The binder covers a largely helical surface on a Clostridium phage transcriptional regulator of the RinA family, where nonpolar side chains lie alongside positively charged ones. All structures and outcomes here come from computation, not from laboratory measurement.

Target sequence: MGELKRFSRSDDKNNKLYHNTKLLLKLYPKVIWRIDNEVLCIQEEVSEYGVKSINEYIDIFDEQITQSKIEENLQDLTYSNCIIRILDKSFDILKRYPEVGELYYSILRYSYLEKEKYKENYILEHLAISRSTYFRVKKEAINLLSTIIWGYEIPKVINMFEDNKQI

Starting minibinder, 81 residues: SLLEKAFKKYKGDLKPLSDLVNKEMLQVAFGSDDKTIKEGEEFLKLARKYGEESKSSEEEKKEFFKLLDKFERVIEKVKAQ

A model of the two together, with the target as the first chain:
């Protein structure tokens, strides 16, 4: 219970990271669609050169902890591929969280990840939960997912490119 | 493969190959699954082959293999997670 909040030091930072995570969830199906369609267009030709260096991409991810430019950054296909991979890894980690992970993931999947949007009543019936439980658990799931993404997975990637920064 | 197409199209120039290596390295670093890791390992093997076959200067080759060594270290860190 209290552990869901231990990874954050500021209410303003928590609010920004929570909203950034929720925005990524809302955009997930559209980003997946775009990646799939771009891959199909490129399959038979040599890719264009990257516009940004690795350090520039790493800086973008490092800055997202403090500033939101998510919709602007999603215009870059390389960024979009990276963020989707982090999201998918983070969903797997969330799903394995003890006791509640399967429920957390199920709520997020039905609420955000499918191309077809499910009505609230369908989700409540399918998961056999009350409306109050649904909203409470959804908020908890987004908070935990936010901690996984911004507190653990993004820093792990940044560390791969910076020697001797890992503690 | 994209590496083979780039190598042939740009007559063995290592700069286009370096851009492809950077993109693949990012995808592996952000990836989580065994398929992505295996694809990265296969990509690295091919990249080393084309680095050896390139007629680029020794300085260009040195920088290219330095990049590939960095990619190998990224793969190792991902596998250790």
């Amino acid at each position: 219970m209290g552990e869901l909040k231990r990874f954050s030091r500021s209410d303003d930072k928590n609010n920004k990271l929570y909203h950034n995570t929720k925005l990524l969830l809302k955009l997930y199906p559209k980003v997946i669609w775009r990646i799939d369609n771009e891959v199909l267009c490129i399959q038979e030709e040599v890719s264009e050169y990257g516009v940004k260096s690795i350090n520039e991409y790493i800086d973008i991810f490092d800055e997202q902890i403090t500033q939101s430019k998510i919709e602007e950054n999603l215009q870059d296909l390389t960024y979009s591929n990276c963020i989707i991979r982090i999201l998918d890894k983070s969903f797997d980690i969330l799903k394995r969280y003890p006791e509640v992970g399967e429920l957390y993931y199920s709520i997020l999947r039905y609420s955000y990840l499918e191309k077809e949007k499910y009505k609230e009543n369908y989700i409540l019936e399918h998961l056999a939960i009350s409306r109050s439980t649904y909203f409470r658990v959804k908020k908890e799931a987004i908070n935990l997912l936010s901690t996984i993404i911004w507190g653990y997975e993004i820093p792990k990637v940044i560390n791969m490119f910076e020697d001797n920064k890992q503690i | 493969s994209l590496l083979e197409k780039a190598f042939k199209k740009y007559k063995g120039d290592l700069k286009p190959l370096s851009d492809l290596v950077n993109k693949e390295m990012l995808q592996v670093a952000f990836g989580s699954d065994d398929k992505t890791i295996k694809e990265g390992e296969e990509f690295l093997k091919l990249a080393r082959k084309y680095g050896e076959e390139s007629k680029s200067s020794e300085e260009e080759k040195k920088e290219f293999f330095k990049l590939l060594d960095k990619f190998e270290r990224v793969i190792e860190k991902v596998k250790a997670q």

Helix 2 of the binder makes most of the starting contacts, supported by helix 4. Each mutant is built on and compared with the reference, the best design so far.

## Mutant 1: G31A/Q81H

Gly31, in helix 2, grazes target Arg85 and Lys89, while terminal Gln81 hydrogen-bonds to that lysine. With G31A/Q81H applied, predicted binding is reduced. Ala31 adds no direct contact, and His81 only brushes target Lys156 and Met160. The lost hydrogen bond may be responsible, though neither swap is tested alone.

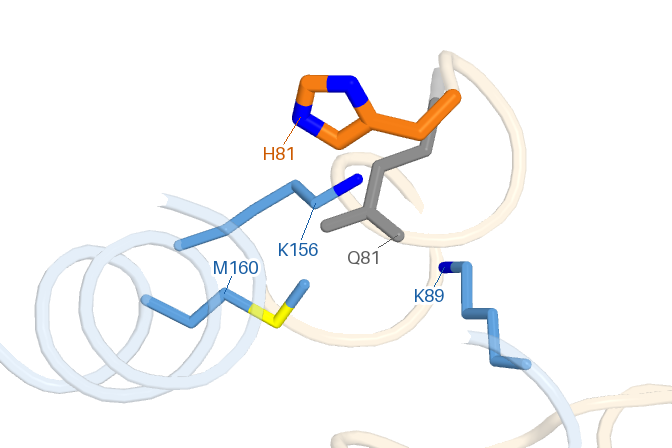
Q81H, with the old side chain gray, the new one orange, and target Lys89, Lys156 and Met160 blue. These views use one predicted model apiece and draw its polar contacts as dashes; the text follows the consensus of the predictions, so the two can differ.

## Mutant 2: F30L/K77D

Phe30, in helix 2, nestles among target Phe61, Cys82, Ile86 and Val157; Lys77, in helix 4, hydrogen-bonds to the backbone of target Met160. With both swapped, binding is expected to decrease. Leu30 misses Phe61 and Asp77 loses the bond, so either shorter side chain could be at fault.

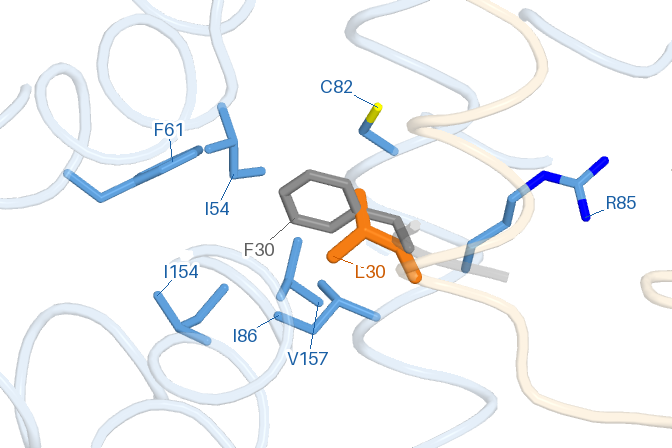
F30L among target Phe61, Cys82, Ile86 and Val157.

## Mutant 3: A6V

Ala6, in helix 1, rests against target Val46. A6V leaves an equally good binder in the prediction. Val6 finds no lasting contact, suggesting that this position contributes little.

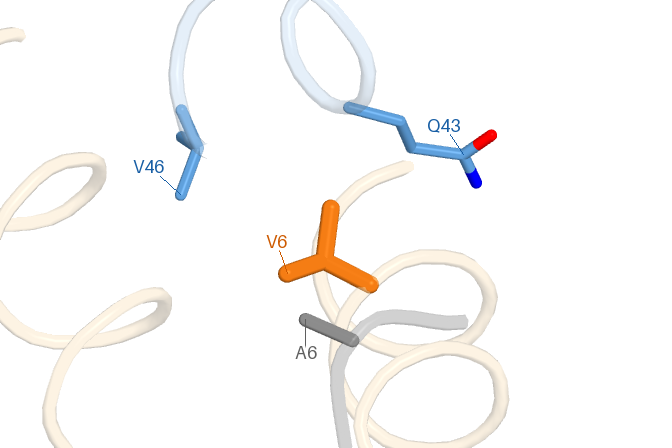
A6V near target Gln43 and Val46.

## Mutant 4: K23R/K77G

Lys23, in helix 2, skims target Thr78 and the loop around Gly50, while Lys77 holds target Met160. K23R/K77G leaves the modelled grip about as it was. Arg23 settles against Thr78 and Gly77 lets go, so a gain and a loss may cancel.

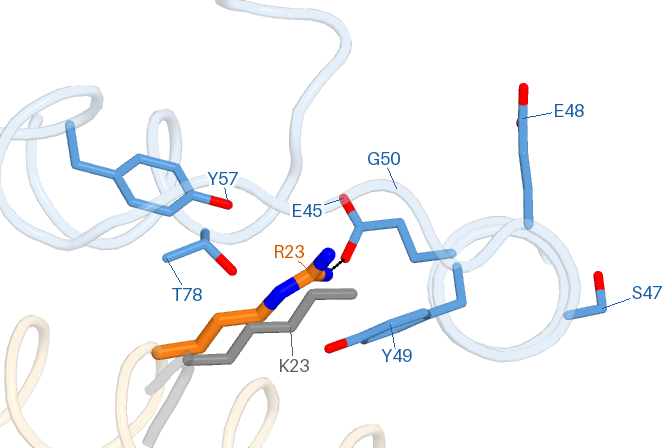
K23R near target Ser47, Tyr49, Gly50 and Thr78.

## Mutant 5: K5Y/P16L

Lys5, in helix 1, brushes target Glu44; Pro16, in helix 2, has no stable contact. Were the binder to take on K5Y/P16L, predicted binding would hardly change. Tyr5 meets target Ile42 and Leu16 stays unengaged. The added contact is perhaps too peripheral to matter.

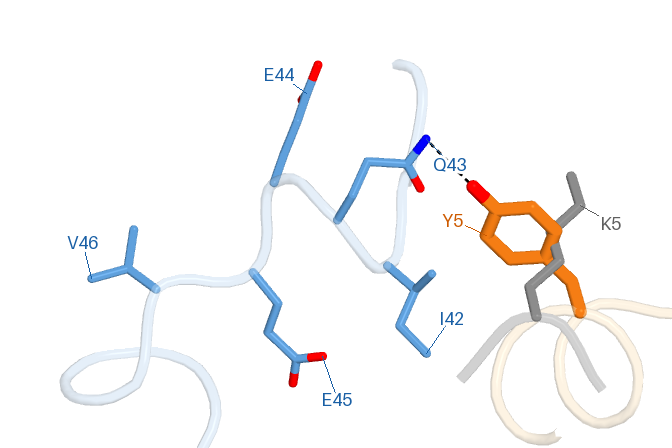
K5Y near target Ile42 and Glu44.

## Mutant 6: A29V

Ala29, in helix 2, lies against target Phe161. With A29V applied, computed binding is maintained. Val29 also reaches target Val157 and Met160, but the binder loses contacts elsewhere with target Arg85 and Lys89, plausibly offsetting the extra packing.

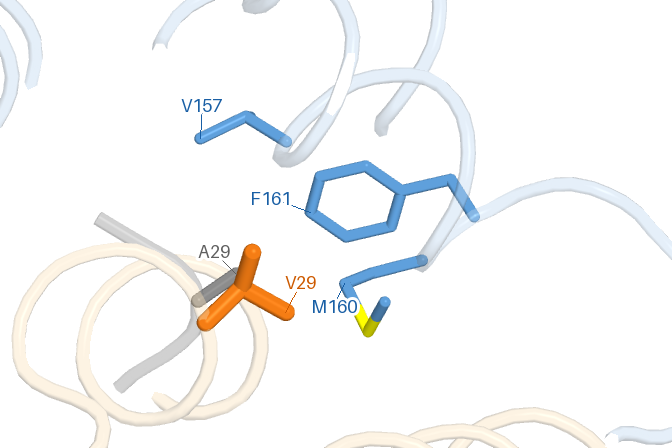
A29V beside target Val157, Met160 and Phe161.

## Mutant 7: Q27L

Gln27, in helix 2, leans on target Arg85. Once Q27L is made, binding is expected to increase, and this mutant becomes the reference. Leu27 lies against target Asn81 and Arg85 and makes a backbone hydrogen bond with the arginine, while binder Thr36 loses its own bond to it. Leucine probably suits the hydrocarbon portions of these polar side chains.

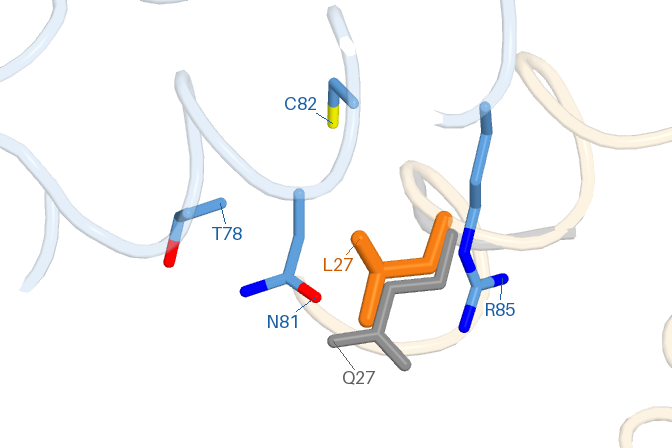
Q27L beside target Asn81 and Arg85.

## Mutant 8: N22Q/F30W

Asn22, in helix 2, touches target Ile54, and Phe30 occupies the nonpolar patch around target Ile86. N22Q/F30W leaves a far weaker predicted binder. Both positions keep their partners, and Trp30 adds target Ile154, though binder Gln81 loses its hydrogen bond. These contacts do not explain so large a drop; tryptophan may be too bulky.

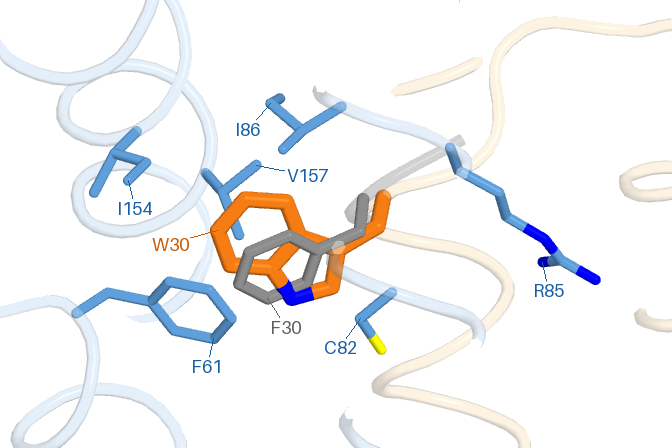
F30W among target Phe61, Ile86, Ile154 and Val157.

## Mutant 9: N22S/L27Q

Asn22 contacts target Ile54, and Leu27 covers target Asn81 and Arg85. N22S/L27Q leaves the computed hold much as it was, so the reference stands. Ser22 keeps Ile54, and Gln27 returns to touching only Arg85. Undoing Q27L ought to cost something; serine might compensate, but the contacts do not show how.

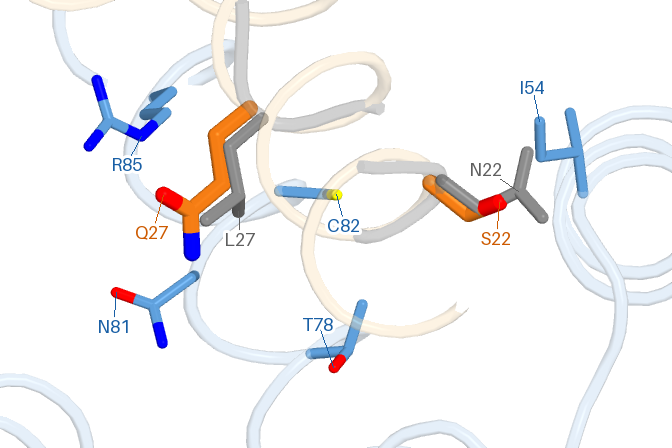
N22S/L27Q with target Ile54, Asn81 and Arg85.

## Mutant 10: D19Q/T36S

Asp19, in helix 2, rests on target Val51; Thr36, in helix 3, scarcely reaches target Arg85. Taking on D19Q/T36S brings a predicted improvement in binding, and both swaps join the reference. Gln19 lightly skirts the target loop from Val46 to Val51, and Ser36 hydrogen-bonds to Arg85. Binder Lys77 gains a bond to the backbone of target Asn159, while binder Gln81 loses its bond. The new polar contacts may help, but neither swap can be singled out.

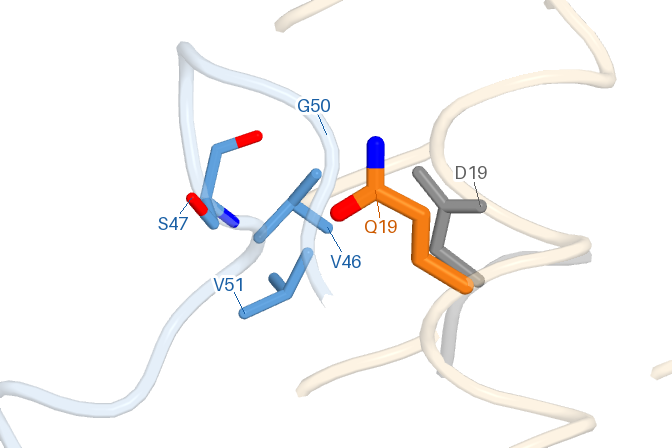
D19Q beside target Val46, Ser47, Gly50 and Val51.

## Mutant 11: M25W/V78A

Met25, in helix 2, spans target Ile54 and Phe161; Val78, in helix 4, meets target Met160. With M25W/V78A applied, predicted binding is sharply reduced. Trp25 additionally reaches target Asn164, but Ala78 only grazes Met160 and binder Val74 leaves Phe161. A rigid ring replacing flexible methionine may disturb the packing, as may the smaller alanine.

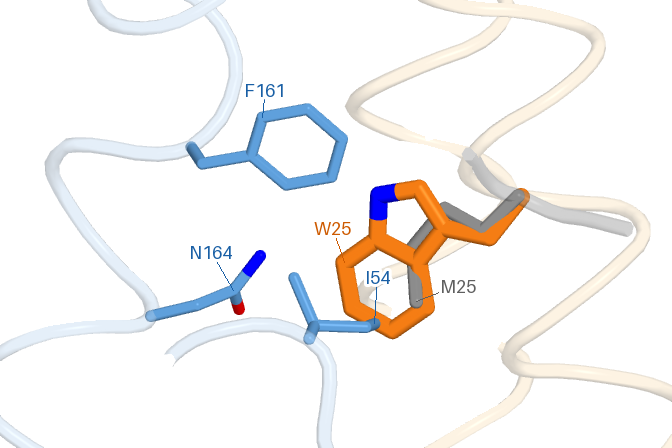
M25W beside target Ile54, Phe161 and Asn164.

## Mutant 12: F30L/G31S

Phe30 reaches target Phe61 within its patch, and Gly31 skims target Arg85 and Lys89. For F30L/G31S, binding is expected to fall far below the reference. Leu30 again misses Phe61. Ser31 hydrogen-bonds to Arg85, but binder Ser36 stops doing so, an exchange that seems unable to repay lost packing.

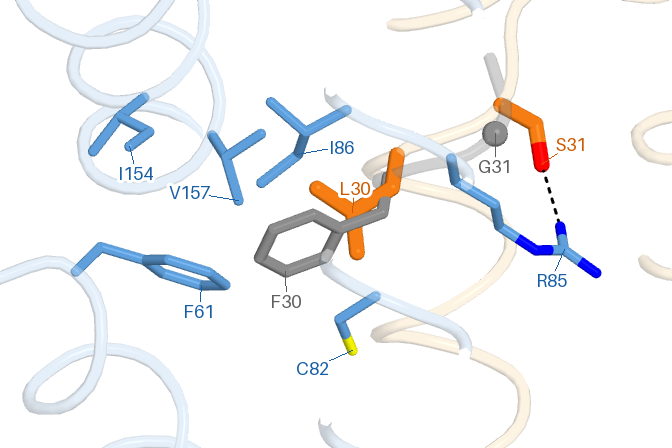
F30L/G31S with target Phe61, Cys82, Arg85 and Ile86.

## Mutant 13: A6I/F30L

Ala6 now has no consistent target contact, while Phe30 sits in its usual patch. A6I/F30L leaves a much weaker binder in the prediction. Ile6 stays unengaged, Leu30 loses target Phe61, and binder Lys77 loses contacts with target Asn159 and Met160. F30L has fared poorly with different companions, which suggests that the aromatic ring matters.

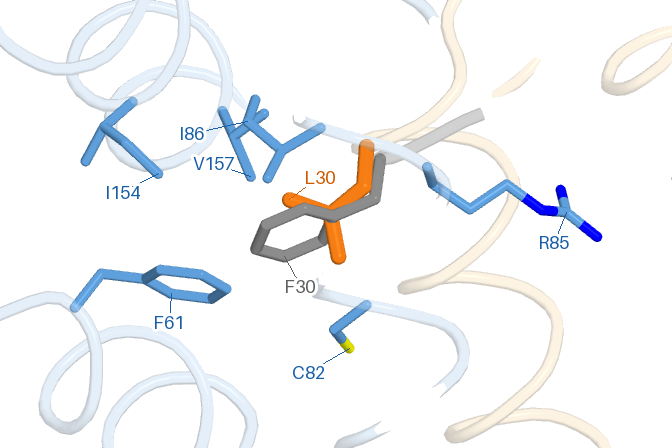
F30L among target Phe61, Cys82, Ile86 and Val157.

## Mutant 14: A29E/K70Y

Ala29 and Lys70, the latter in helix 4, both touch target Phe161. A29E/K70Y leaves the modelled hold far looser. The binder cannot be placed reliably, so its new contacts are unknown. Burying a charged glutamate against nonpolar residues is a plausible cost, although the tyrosine may contribute.

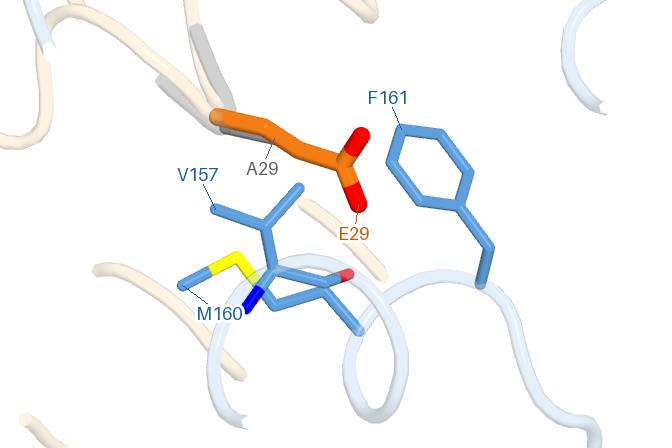
A29E laid onto the earlier design's pose, near target Val157, Met160 and Phe161.

## Mutant 15: A29F

Ala29 presents just a methyl group to target Phe161. Were the binder to take on A29F, the predicted result would be a large loss of binding. Again no dependable arrangement emerges. Since valine was tolerated, the site probably has limited room, too little for a ring.

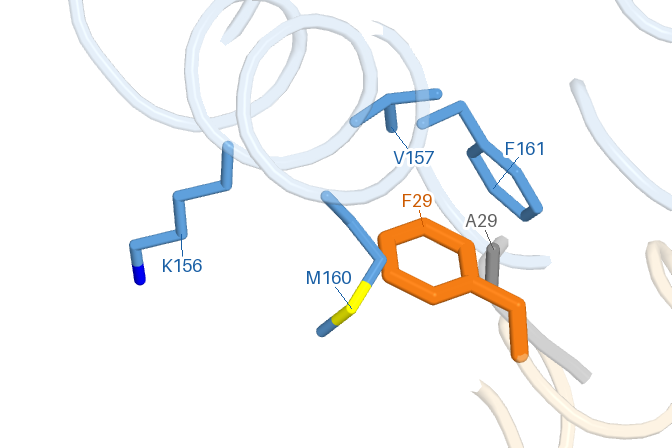
A29F near target Lys156, Val157, Met160 and Phe161.

## Mutant 16: L26F/V78A

Leu26, in helix 2, contacts target Ile54, Tyr57 and Phe161; Val78 touches target Met160. With L26F/V78A applied, predicted binding is enhanced, making this the reference. Phe26 keeps those partners and adds target Lys52 and Ser53, while Ala78 retains Met160. Binder Phe30 trades target Phe61 for Ile54 and Tyr57. The broad ring at position 26 plausibly covers this surface better, though its effect is not separated from that of V78A.

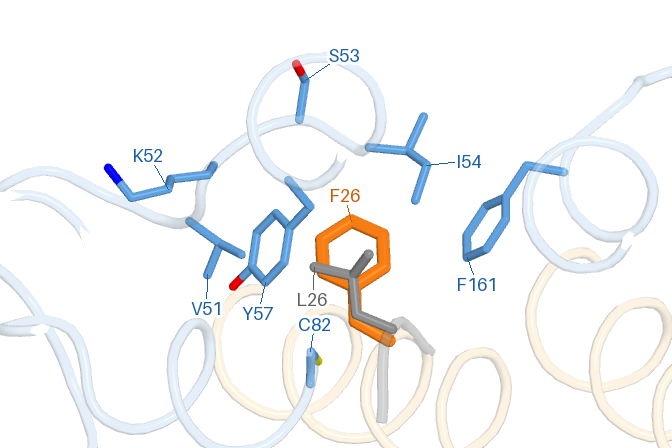
L26F among target Lys52, Ser53, Ile54, Tyr57 and Phe161.

## Mutant 17: L20Y/F30D

Leu20, in helix 2, rests on target Val46; Phe30 contacts target Ile54, Tyr57, Cys82, Ile86 and Val157. Once both are swapped, binding is expected to decrease steeply. The binder shifts, with Tyr20 meeting target Ile42. Asp30 forms salt bridges with target Arg85 and Lys89 but sits near the like charge of target Glu153. Charge pairing apparently cannot replace the buried ring.

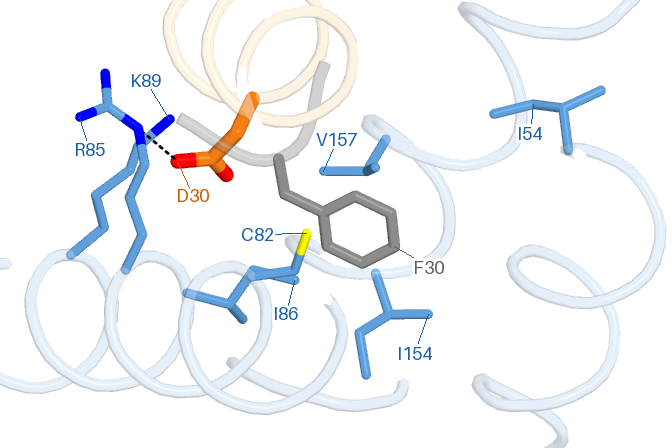
F30D among target Arg85, Ile86, Lys89 and Val157.

## Mutant 18: L27S/G31W

Leu27 lies across target Thr78, Asn81 and Arg85, and Gly31 grazes target Arg85 and Lys89. L27S/G31W leaves a far weaker predicted binder, with no trustworthy placement. Serine may give up useful packing, tryptophan may crowd the target helix, or both.

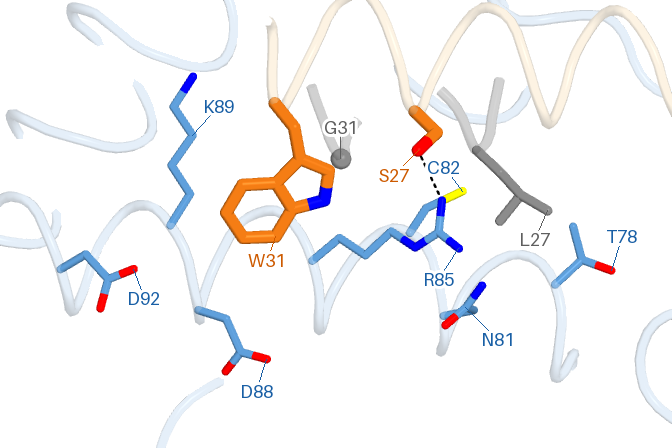
L27S/G31W near target Thr78, Asn81, Arg85 and Lys89.

## The resulting design

The best design is mutant 16, which carries D19Q/L26F/Q27L/T36S/V78A and is predicted to bind far better than the start.

Final sequence: SLLEKAFKKYKGDLKPLSQLVNKEMFLVAFGSDDKSIKEGEEFLKLARKYGEESKSSEEEKKEFFKLLDKFERVIEKAKAQ

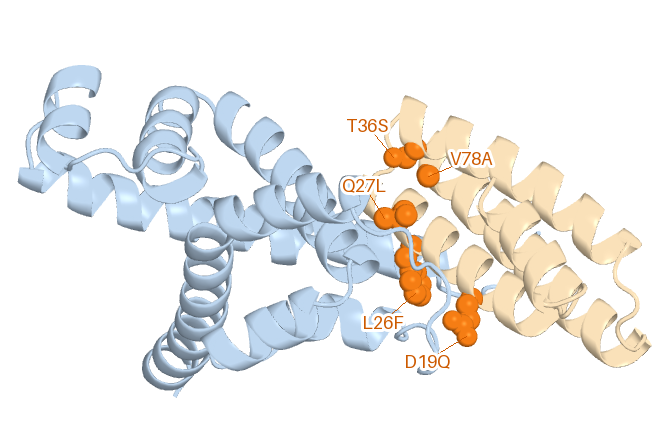
The final complex, with the target pale blue, the binder pale orange and the side chains changed from the start as orange spheres.

The predictions favor a nonpolar face on binder helix 2: phenylalanine at 26 against target Ile54 and Tyr57, phenylalanine at 30 against target Cys82, Ile86 and Val157, and leucine at 27 along target Asn81 and Arg85. Around target Met160 and Phe161, they favor keeping binder Met25 and a small residue at 29, supported by Lys70, Val74, Lys77 and Ala78 of helix 4. At the edges, they favor the neutral polar pair Gln19 and Ser36, which in the final model hydrogen-bond to the backbone of target Ser47 and to target Arg85, respectively.

The predictions argue against a large ring at binder position 29 and against replacing Phe30, since every mutant with leucine, tryptophan or aspartate there fares worse. Glutamate at 29 and tryptophan at 25 or 31 are also suspect, although each appears only alongside another swap.